How does a binder grip a surface where greasy side chains lie right beside charged ones? That is the problem posed by this largely helical site on the putative toxin RelE3 from Crenothrix polyspora. Our binder is a nanobody, numbered sequentially along its chain.

The target: MPQIIYSDQSNRDLARLSEFMAKIEPTLRSRVVITIVNAIERLKIFPEIAKPSQDKKYQHMRELFIPFGAAGYAALYEYQEKTDTILIASIRHVREAGYKLNQ

The starting nanobody: EVKLVESGGGLVQPGGSLRLSCAASGSSERILLMGWYRQTPGKQRDLVADIHTIGLANYGDSVKGRFTISRDNTKNTVYLQMNSLKPEDTAVYYCYGQSSGFDEYWGQGTQVTVSS

The two are predicted to dock like this:
Amino acid sequence: MPQIIYSDQSNRDLARLSEFMAKIEPTLRSRVVITIVNAIERLKIFPEIAKPSQDKKYQHMRELFIPFGAAGYAALYEYQEKTDTILIASIRHVREAGYKLNQ
Amino acid sequence: EVKLVESGGGLVQPGGSLRLSCAASGSSERILLMGWYRQTPGKQRDLVADIHTIGLANYGDSVKGRFTISRDNTKNTVYLQMNSLKPEDTAVYYCYGQSSGFDEYWGQGTQVTVSS
């Protein structure tokens, strides 16, 4: 089964996203993180289930949609077949303008 | 089922340090979030700190900078290093866990007493 690796950016994204939801309702902090990690863990079984990213800068990556309430999150990832590794590059809320890569 | 076992509590003087440990055993469910709450008599349990399997940690405001949470995922064990202890830190400390299925687990609690 593939190994999942969270980039430094994706860890910062999880902190930002969970903290935003915690300001609305404190119990949502853990629910956001657990929901996102659960969805990402399913990539171990189906590493190429998500469609390729429509962002021209990230055409070699895939974008996993993660439902949450009336909206959701998206995780930008790459399956590296040679090393059997899933790299989680960035995570965003679907209403955000884009991913916070290259910071 | 999942069982949480705490250790490391006790009596310490103000300004001292203690290290708490909590090990999770049982159940095939993954315990994604582990941490500590504390409770004084007549009050609700308050978050002290928690940490996710991916390393994301969160702290209560009253302990930031004094307490450090860490986790060994291979042992399903969480640690709380408590430095610069104050009498206000006196409480029963409960280990807490939340699974991928959102089930919550609690330890039996360990007493921490900070007194001169």

At the outset, the binder's CDR1 and CDR3 loops meet around the target's Ile34, while CDR2 reaches from the target's Tyr6 across Leu14, Ala15, Val33 and Val37 to Arg29. Every structure here is predicted, and every verdict on binding is computed from those structures, not measured. Each step changes the best design so far, and the changed residues are always the binder's.

## Step 1: position 102

We begin in CDR3 with leucine in place of Phe102, and the modelled interaction gets weaker. The ring lay against the target's Arg31 and Ile34, whereas the variant has no reliable pose. Leucine's smaller surface may matter, at least in this starting design. Phenylalanine stays.

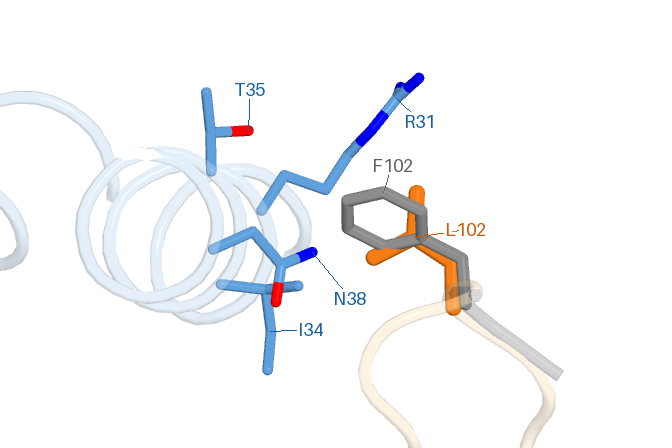
Leucine in place of Phe102 near the target's Arg31 and Ile34, with the old side chain gray, the new one orange and target residues blue. Dashes in these pictures mark polar contacts in a single prediction; only those that persist from model to model count as bonds in the text.

## Step 2: position 100

Threonine in place of Ser100 gives a poorer predicted binder. Serine hydrogen-bonds to the target's Asn38 through its backbone, which threonine shares, yet the variant cannot be placed confidently. The contacts don't explain this loss, and we keep serine.

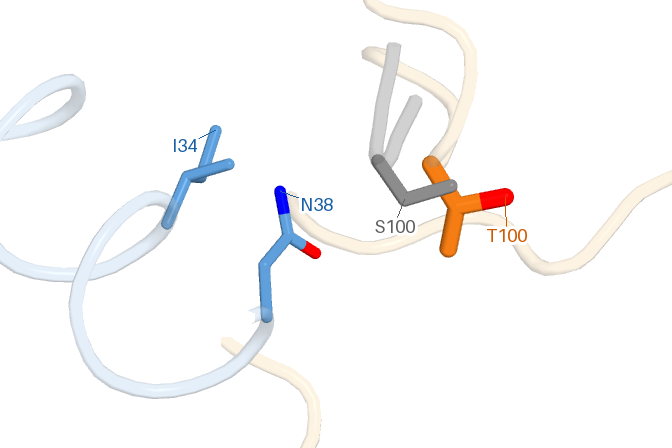
Threonine in place of Ser100, laid onto the earlier pose, by the target's Ile34 and Asn38.

## Step 3: positions 56 and 98

With valine in place of Leu56 and asparagine in place of Gln98, predicted binding weakens. Leucine touched the target's Leu14 and Ala15; glutamine hydrogen-bonded to its Ser30 and rested on Ile34. Both replacements are shorter and might fall short, but the pose is too uncertain to tell. Neither is kept.

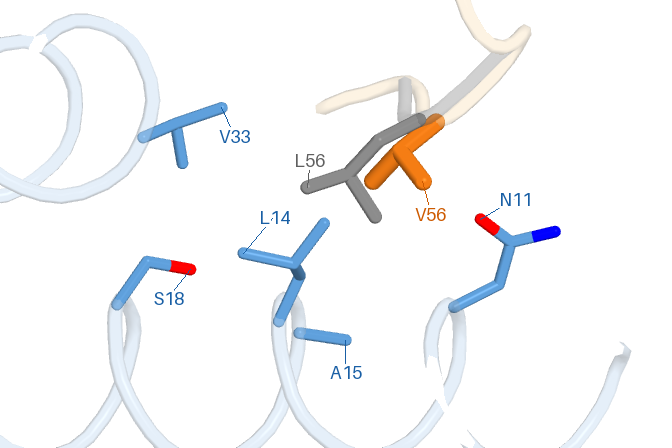
Valine in place of Leu56, laid onto the earlier pose, near the target's Leu14 and Ala15.

## Step 4: positions 32 and 100

Next come histidine in place of Leu32 and leucine in place of Ser100, making a poorer predicted binder. The old residues met the target's Ile34 and Asn38 respectively, and no dependable pose emerges now. A polar ring or the added bulk could be responsible, so we drop both.

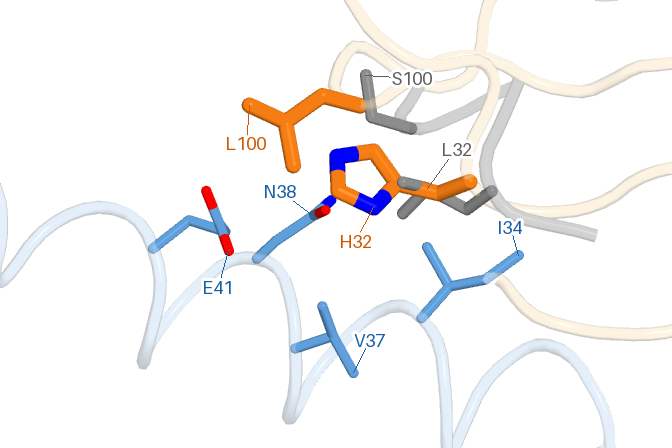
Histidine in place of Leu32 and leucine in place of Ser100, with the target's Ile34, Val37 and Asn38.

## Step 5: positions 30 and 56

Lysine in place of Arg30, together with valine in place of Leu56, weakens the modelled interaction. The pose is again uncertain. The binder's Arg30 had no steady contact to lose, so suspicion falls on valine, though it is never tested alone. The starting design stands.

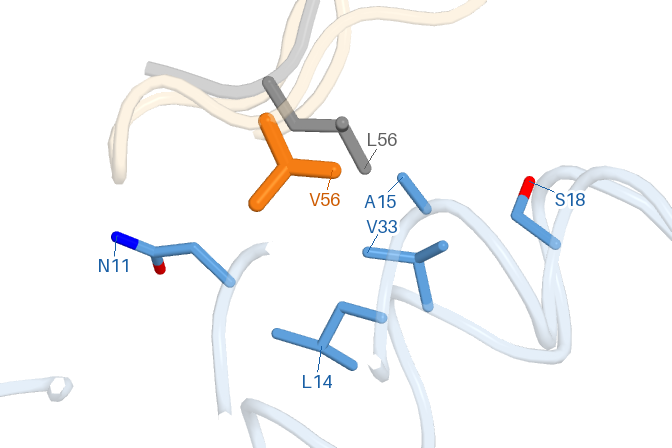
Valine in place of Leu56 beside the target's Leu14, Ala15 and Val33.

## Step 6: position 54

Now valine in place of Ile54, in CDR2: the modelled interaction gets far stronger. Both side chains lie against the target's Tyr6, while the binder's His52 trades contact with the target's Val37 for Ser30. Perhaps removing one carbon lets the loop settle more comfortably, although the contacts hardly explain so large a gain. Valine is carried forward.

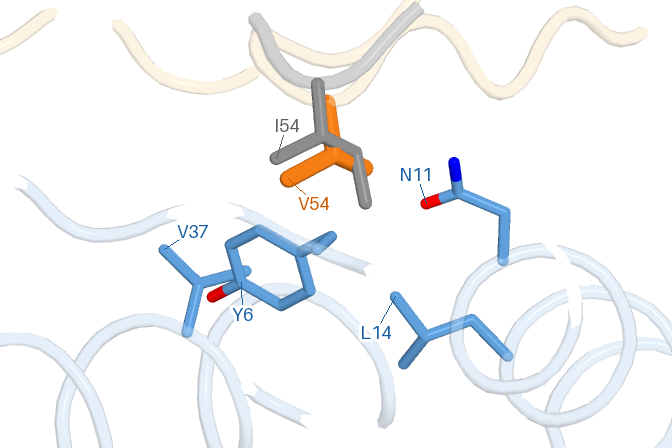
Valine in place of Ile54 near the target's Tyr6 and Val37.

## Step 7: positions 32 and 56

Asparagine in place of Leu32 and tyrosine in place of Leu56 make a much poorer predicted binder, with no trustworthy pose. In the best design so far, Leu32 covers the target's Ile34 and Val37, and Leu56 touches its Ala15. A short amide may cover that patch badly, or tyrosine may crowd the helix. Both leucines remain.

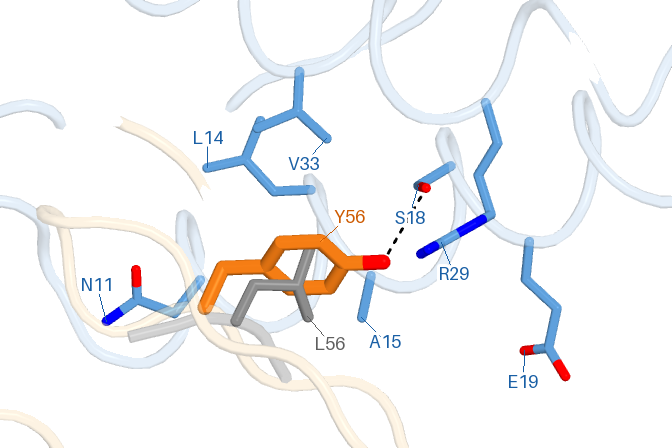
Tyrosine in place of Leu56 near the target's Leu14, Ala15 and Ser18.

## Step 8: positions 52 and 98

With phenylalanine in place of His52 and isoleucine in place of Gln98, we get a better predicted binder. The new ring keeps histidine's contacts with the target's Ser30 and Val33 and adds Ile34. Isoleucine also touches Ile34, giving up the hydrogen bond to Ser30, and the binder's Asp50 gains a salt bridge to the target's Arg29. More nonpolar cover over Ile34 plausibly helps, but the credit belongs to the pair, and both go forward.

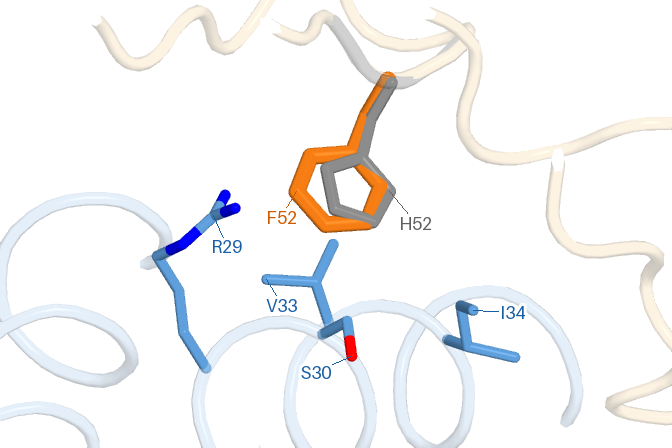
Phenylalanine in place of His52 with the target's Ser30, Val33 and Ile34.

## Step 9: positions 52 and 99

Tryptophan in place of Phe52 comes with aspartate in place of Ser99, and predicted binding falls sharply. Phenylalanine sat on the target's Ser30, Val33 and Ile34, which serine only grazed. Without a credible pose, we can only suspect an oversized ring or a charge too near Ile34. We discard both.

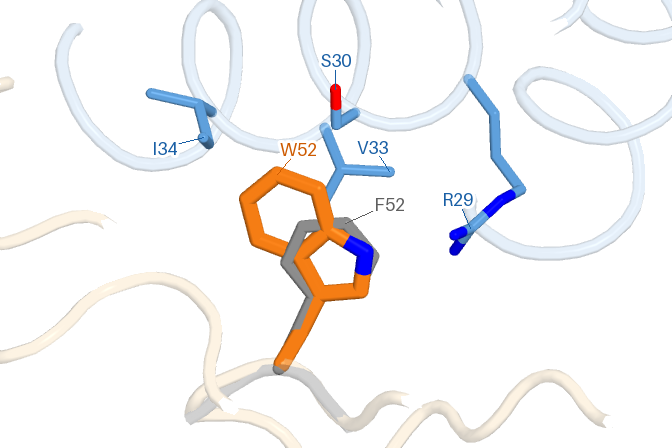
Tryptophan in place of Phe52, laid onto the earlier pose, by the target's Ser30, Val33 and Ile34.

## Step 10: positions 32 and 50

The modelled interaction gets much weaker with alanine in place of Leu32 and lysine in place of Asp50. No pose is convincing. Alanine offers little to cover the target's Ile34 and Val37, and lysine puts a positive charge where aspartate paired with the target's Arg29. Either could hurt, and neither survives.

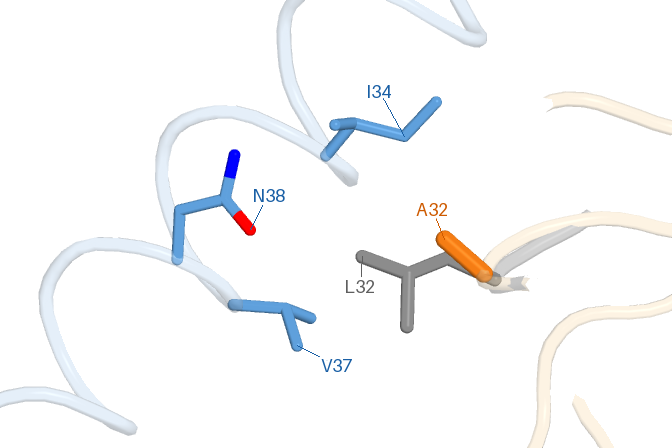
Alanine in place of Leu32, laid onto the earlier pose, near the target's Ile34 and Val37.

## Step 11: positions 99 and 102

Threonine in place of Ser99 and arginine in place of Phe102 yield a far poorer predicted binder, whose placement is unresolved. Serine had little contact, but phenylalanine lay on the target's Arg31 and Ile34. Repulsion between two arginines is a reasonable guess, and the pair is set aside.

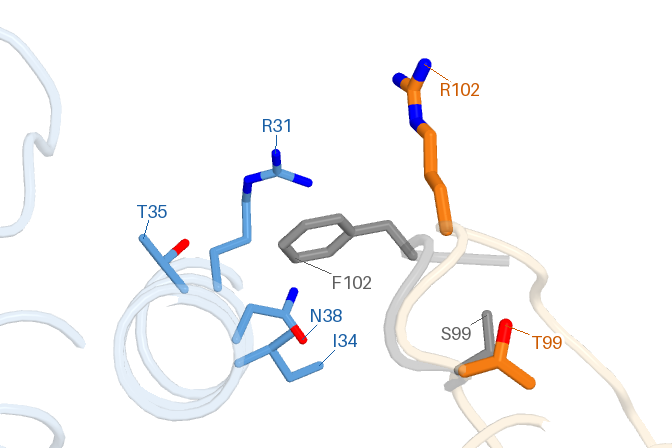
Arginine in place of Phe102 and threonine in place of Ser99, laid onto the earlier pose, near the target's Arg31 and Ile34.

## Step 12: positions 52 and 100

Given serine in place of Phe52 and threonine in place of Ser100, the modelled interaction weakens greatly. The pose becomes doubtful. Serine probably cannot replace a ring spanning the target's Ser30, Val33 and Ile34, but threonine, beside its Asn38, already hurt on its own. We keep neither.

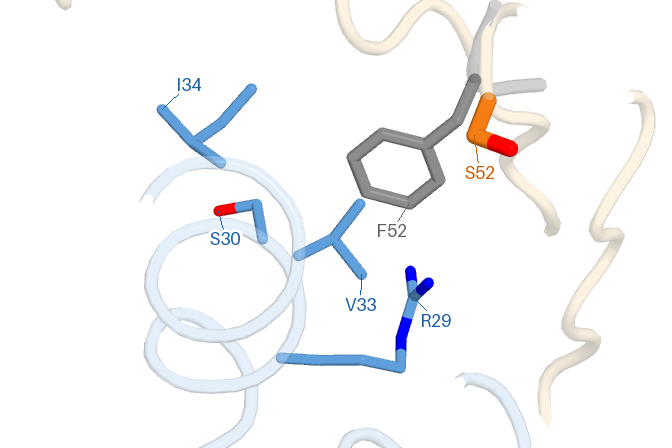
Serine in place of Phe52 with the target's Ser30, Val33 and Ile34.

## Step 13: positions 99 and 102

Alanine in place of Ser99, with tyrosine in place of Phe102, is a much poorer predicted binder. These modest changes beside the target's Arg31 and Ile34 leave no reliable pose. One hydroxyl is removed and another added, and the contacts don't reveal which matters. Both are dropped.

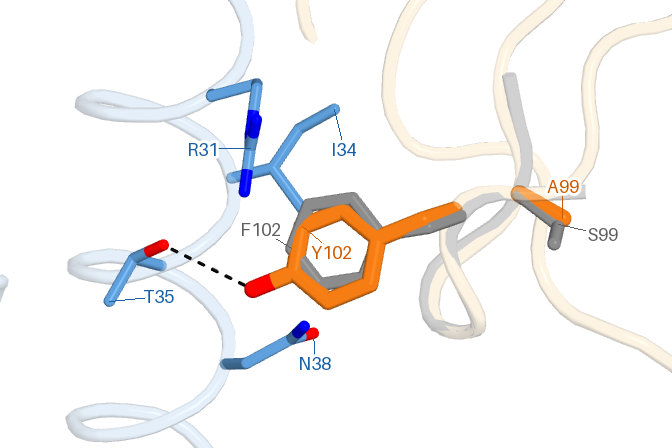
Tyrosine in place of Phe102 and alanine in place of Ser99, near the target's Arg31 and Ile34.

## Step 14: positions 30 and 32

In CDR1, proline in place of Arg30 and arginine in place of Leu32 strengthen the modelled interaction. The binder's Arg30 had by now formed a salt bridge with the target's Glu41, which proline gives up. The new arginine preserves leucine's contacts with the target's Ile34 and Val37 and adds a hydrogen bond to Asn38. Its long stem and polar tip seem suited to this border, though proline may contribute too. Both are retained.

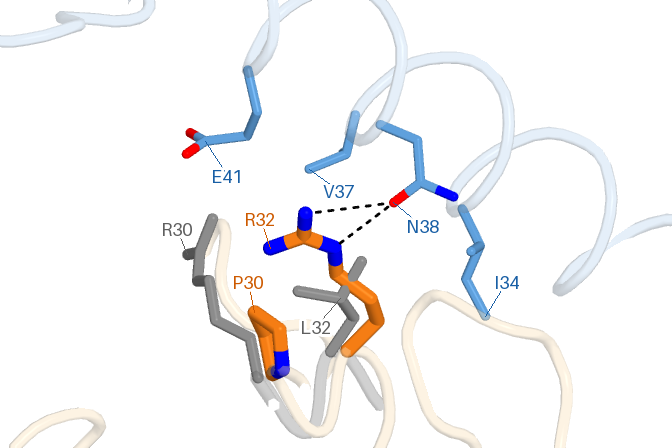
Arginine in place of Leu32 and proline in place of Arg30, with the target's Ile34, Val37, Asn38 and Glu41.

## Step 15: positions 32 and 56

Proline in place of Arg32 and phenylalanine in place of Leu56 leave a far poorer predicted binder. Proline holds the target's Ile34 but loses Val37 and Asn38; phenylalanine holds its Ala15 but loses Leu14. An extra hydrogen bond from the binder's Ser100 to Asn38 apparently cannot compensate. We reverse both changes.

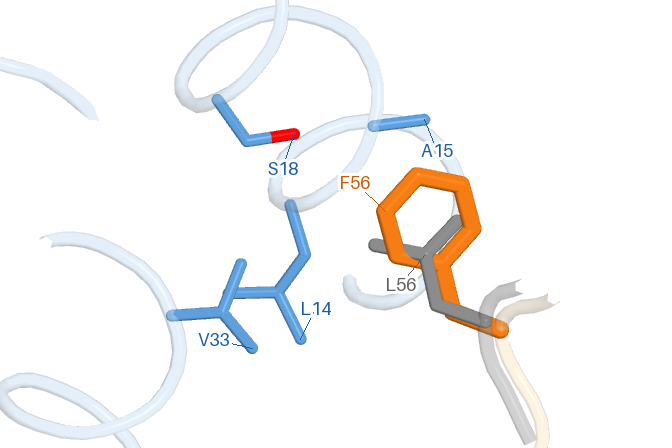
Phenylalanine in place of Leu56 near the target's Leu14 and Ala15.

## Step 16: positions 98 and 102

With valine in place of Ile98 and leucine in place of Phe102, predicted binding is essentially unchanged. Both still touch the target's Ile34, and leucine also reaches its Arg31. The same leucine hurt in step 1, so the ring's value seems to depend on its surroundings. The best design so far stays as it is.

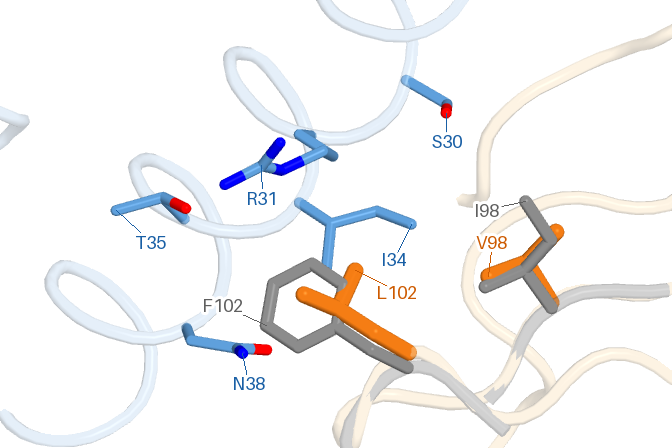
Valine in place of Ile98 and leucine in place of Phe102, by the target's Arg31 and Ile34.

## Step 17: positions 32 and 58

Lysine in place of Arg32 and glycine in place of Asn58 produce a better predicted binder. Lysine still crosses the target's Ile34 and Val37, but exchanges the Asn38 hydrogen bond for a salt bridge to Glu41. Glycine only brushes the target's Arg29, where asparagine had rested, and the binder's Phe52 now reaches that arginine. These gains may outweigh a new like-charge approach between the binder's Glu29 and the target's Glu41. Both changes stay.

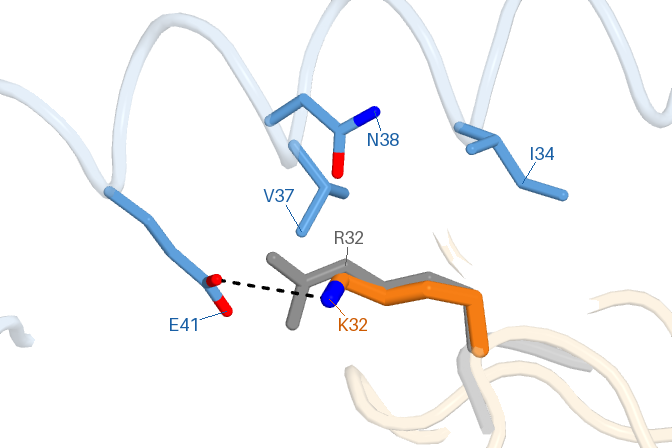
Lysine in place of Arg32 with the target's Ile34, Val37 and Glu41.

## The design and its target

That gives us the best design overall, a far better predicted binder than the start, with a confidently modelled interface. It carries Pro30, Lys32, Phe52, Val54, Gly58 and Ile98.

Its sequence: EVKLVESGGGLVQPGGSLRLSCAASGSSEPIKLMGWYRQTPGKQRDLVADIFTVGLAGYGDSVKGRFTISRDNTKNTVYLQMNSLKPEDTAVYYCYGISSGFDEYWGQGTQVTVSS

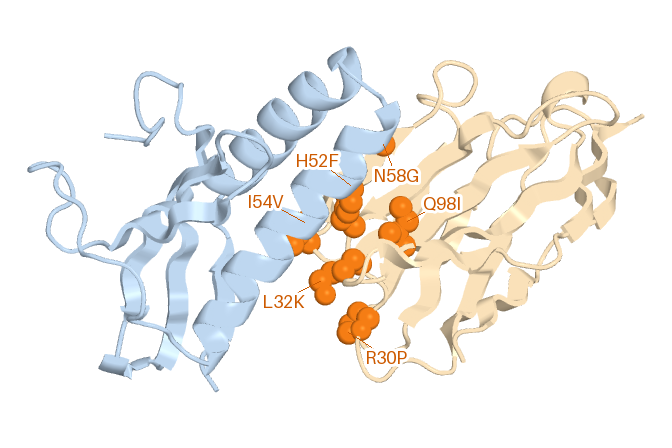
The final complex, with the target pale blue, the binder pale orange and the side chains that differ from the start as orange spheres.

So what does this target want? The predictions favor nonpolar cover around its Ile34, supplied by the binder's Phe52, Ile98, Phe102 and the stem of Lys32, with some tolerance for smaller hydrophobes at 98 and 102 together. They favor a compact valine at 54 against the target's Tyr6 and Val37, and leucine at 56 against its Leu14 and Ala15.

At the edges, they favor complementary charges: the binder's Asp50 facing the target's Arg29, and a long, positive side chain at 32 reaching its Asn38 or Glu41. Position 100 does best as serine, its backbone bonded to the target's Asn38.

They disfavor threonine at 100 and, more tentatively because these changes came in pairs, short side chains or histidine at 32, a much smaller or larger residue at 52, valine or aromatics at 56, replacements for Ser99, tyrosine at 102, and positive charges at 50 or 102, opposite the target's arginines.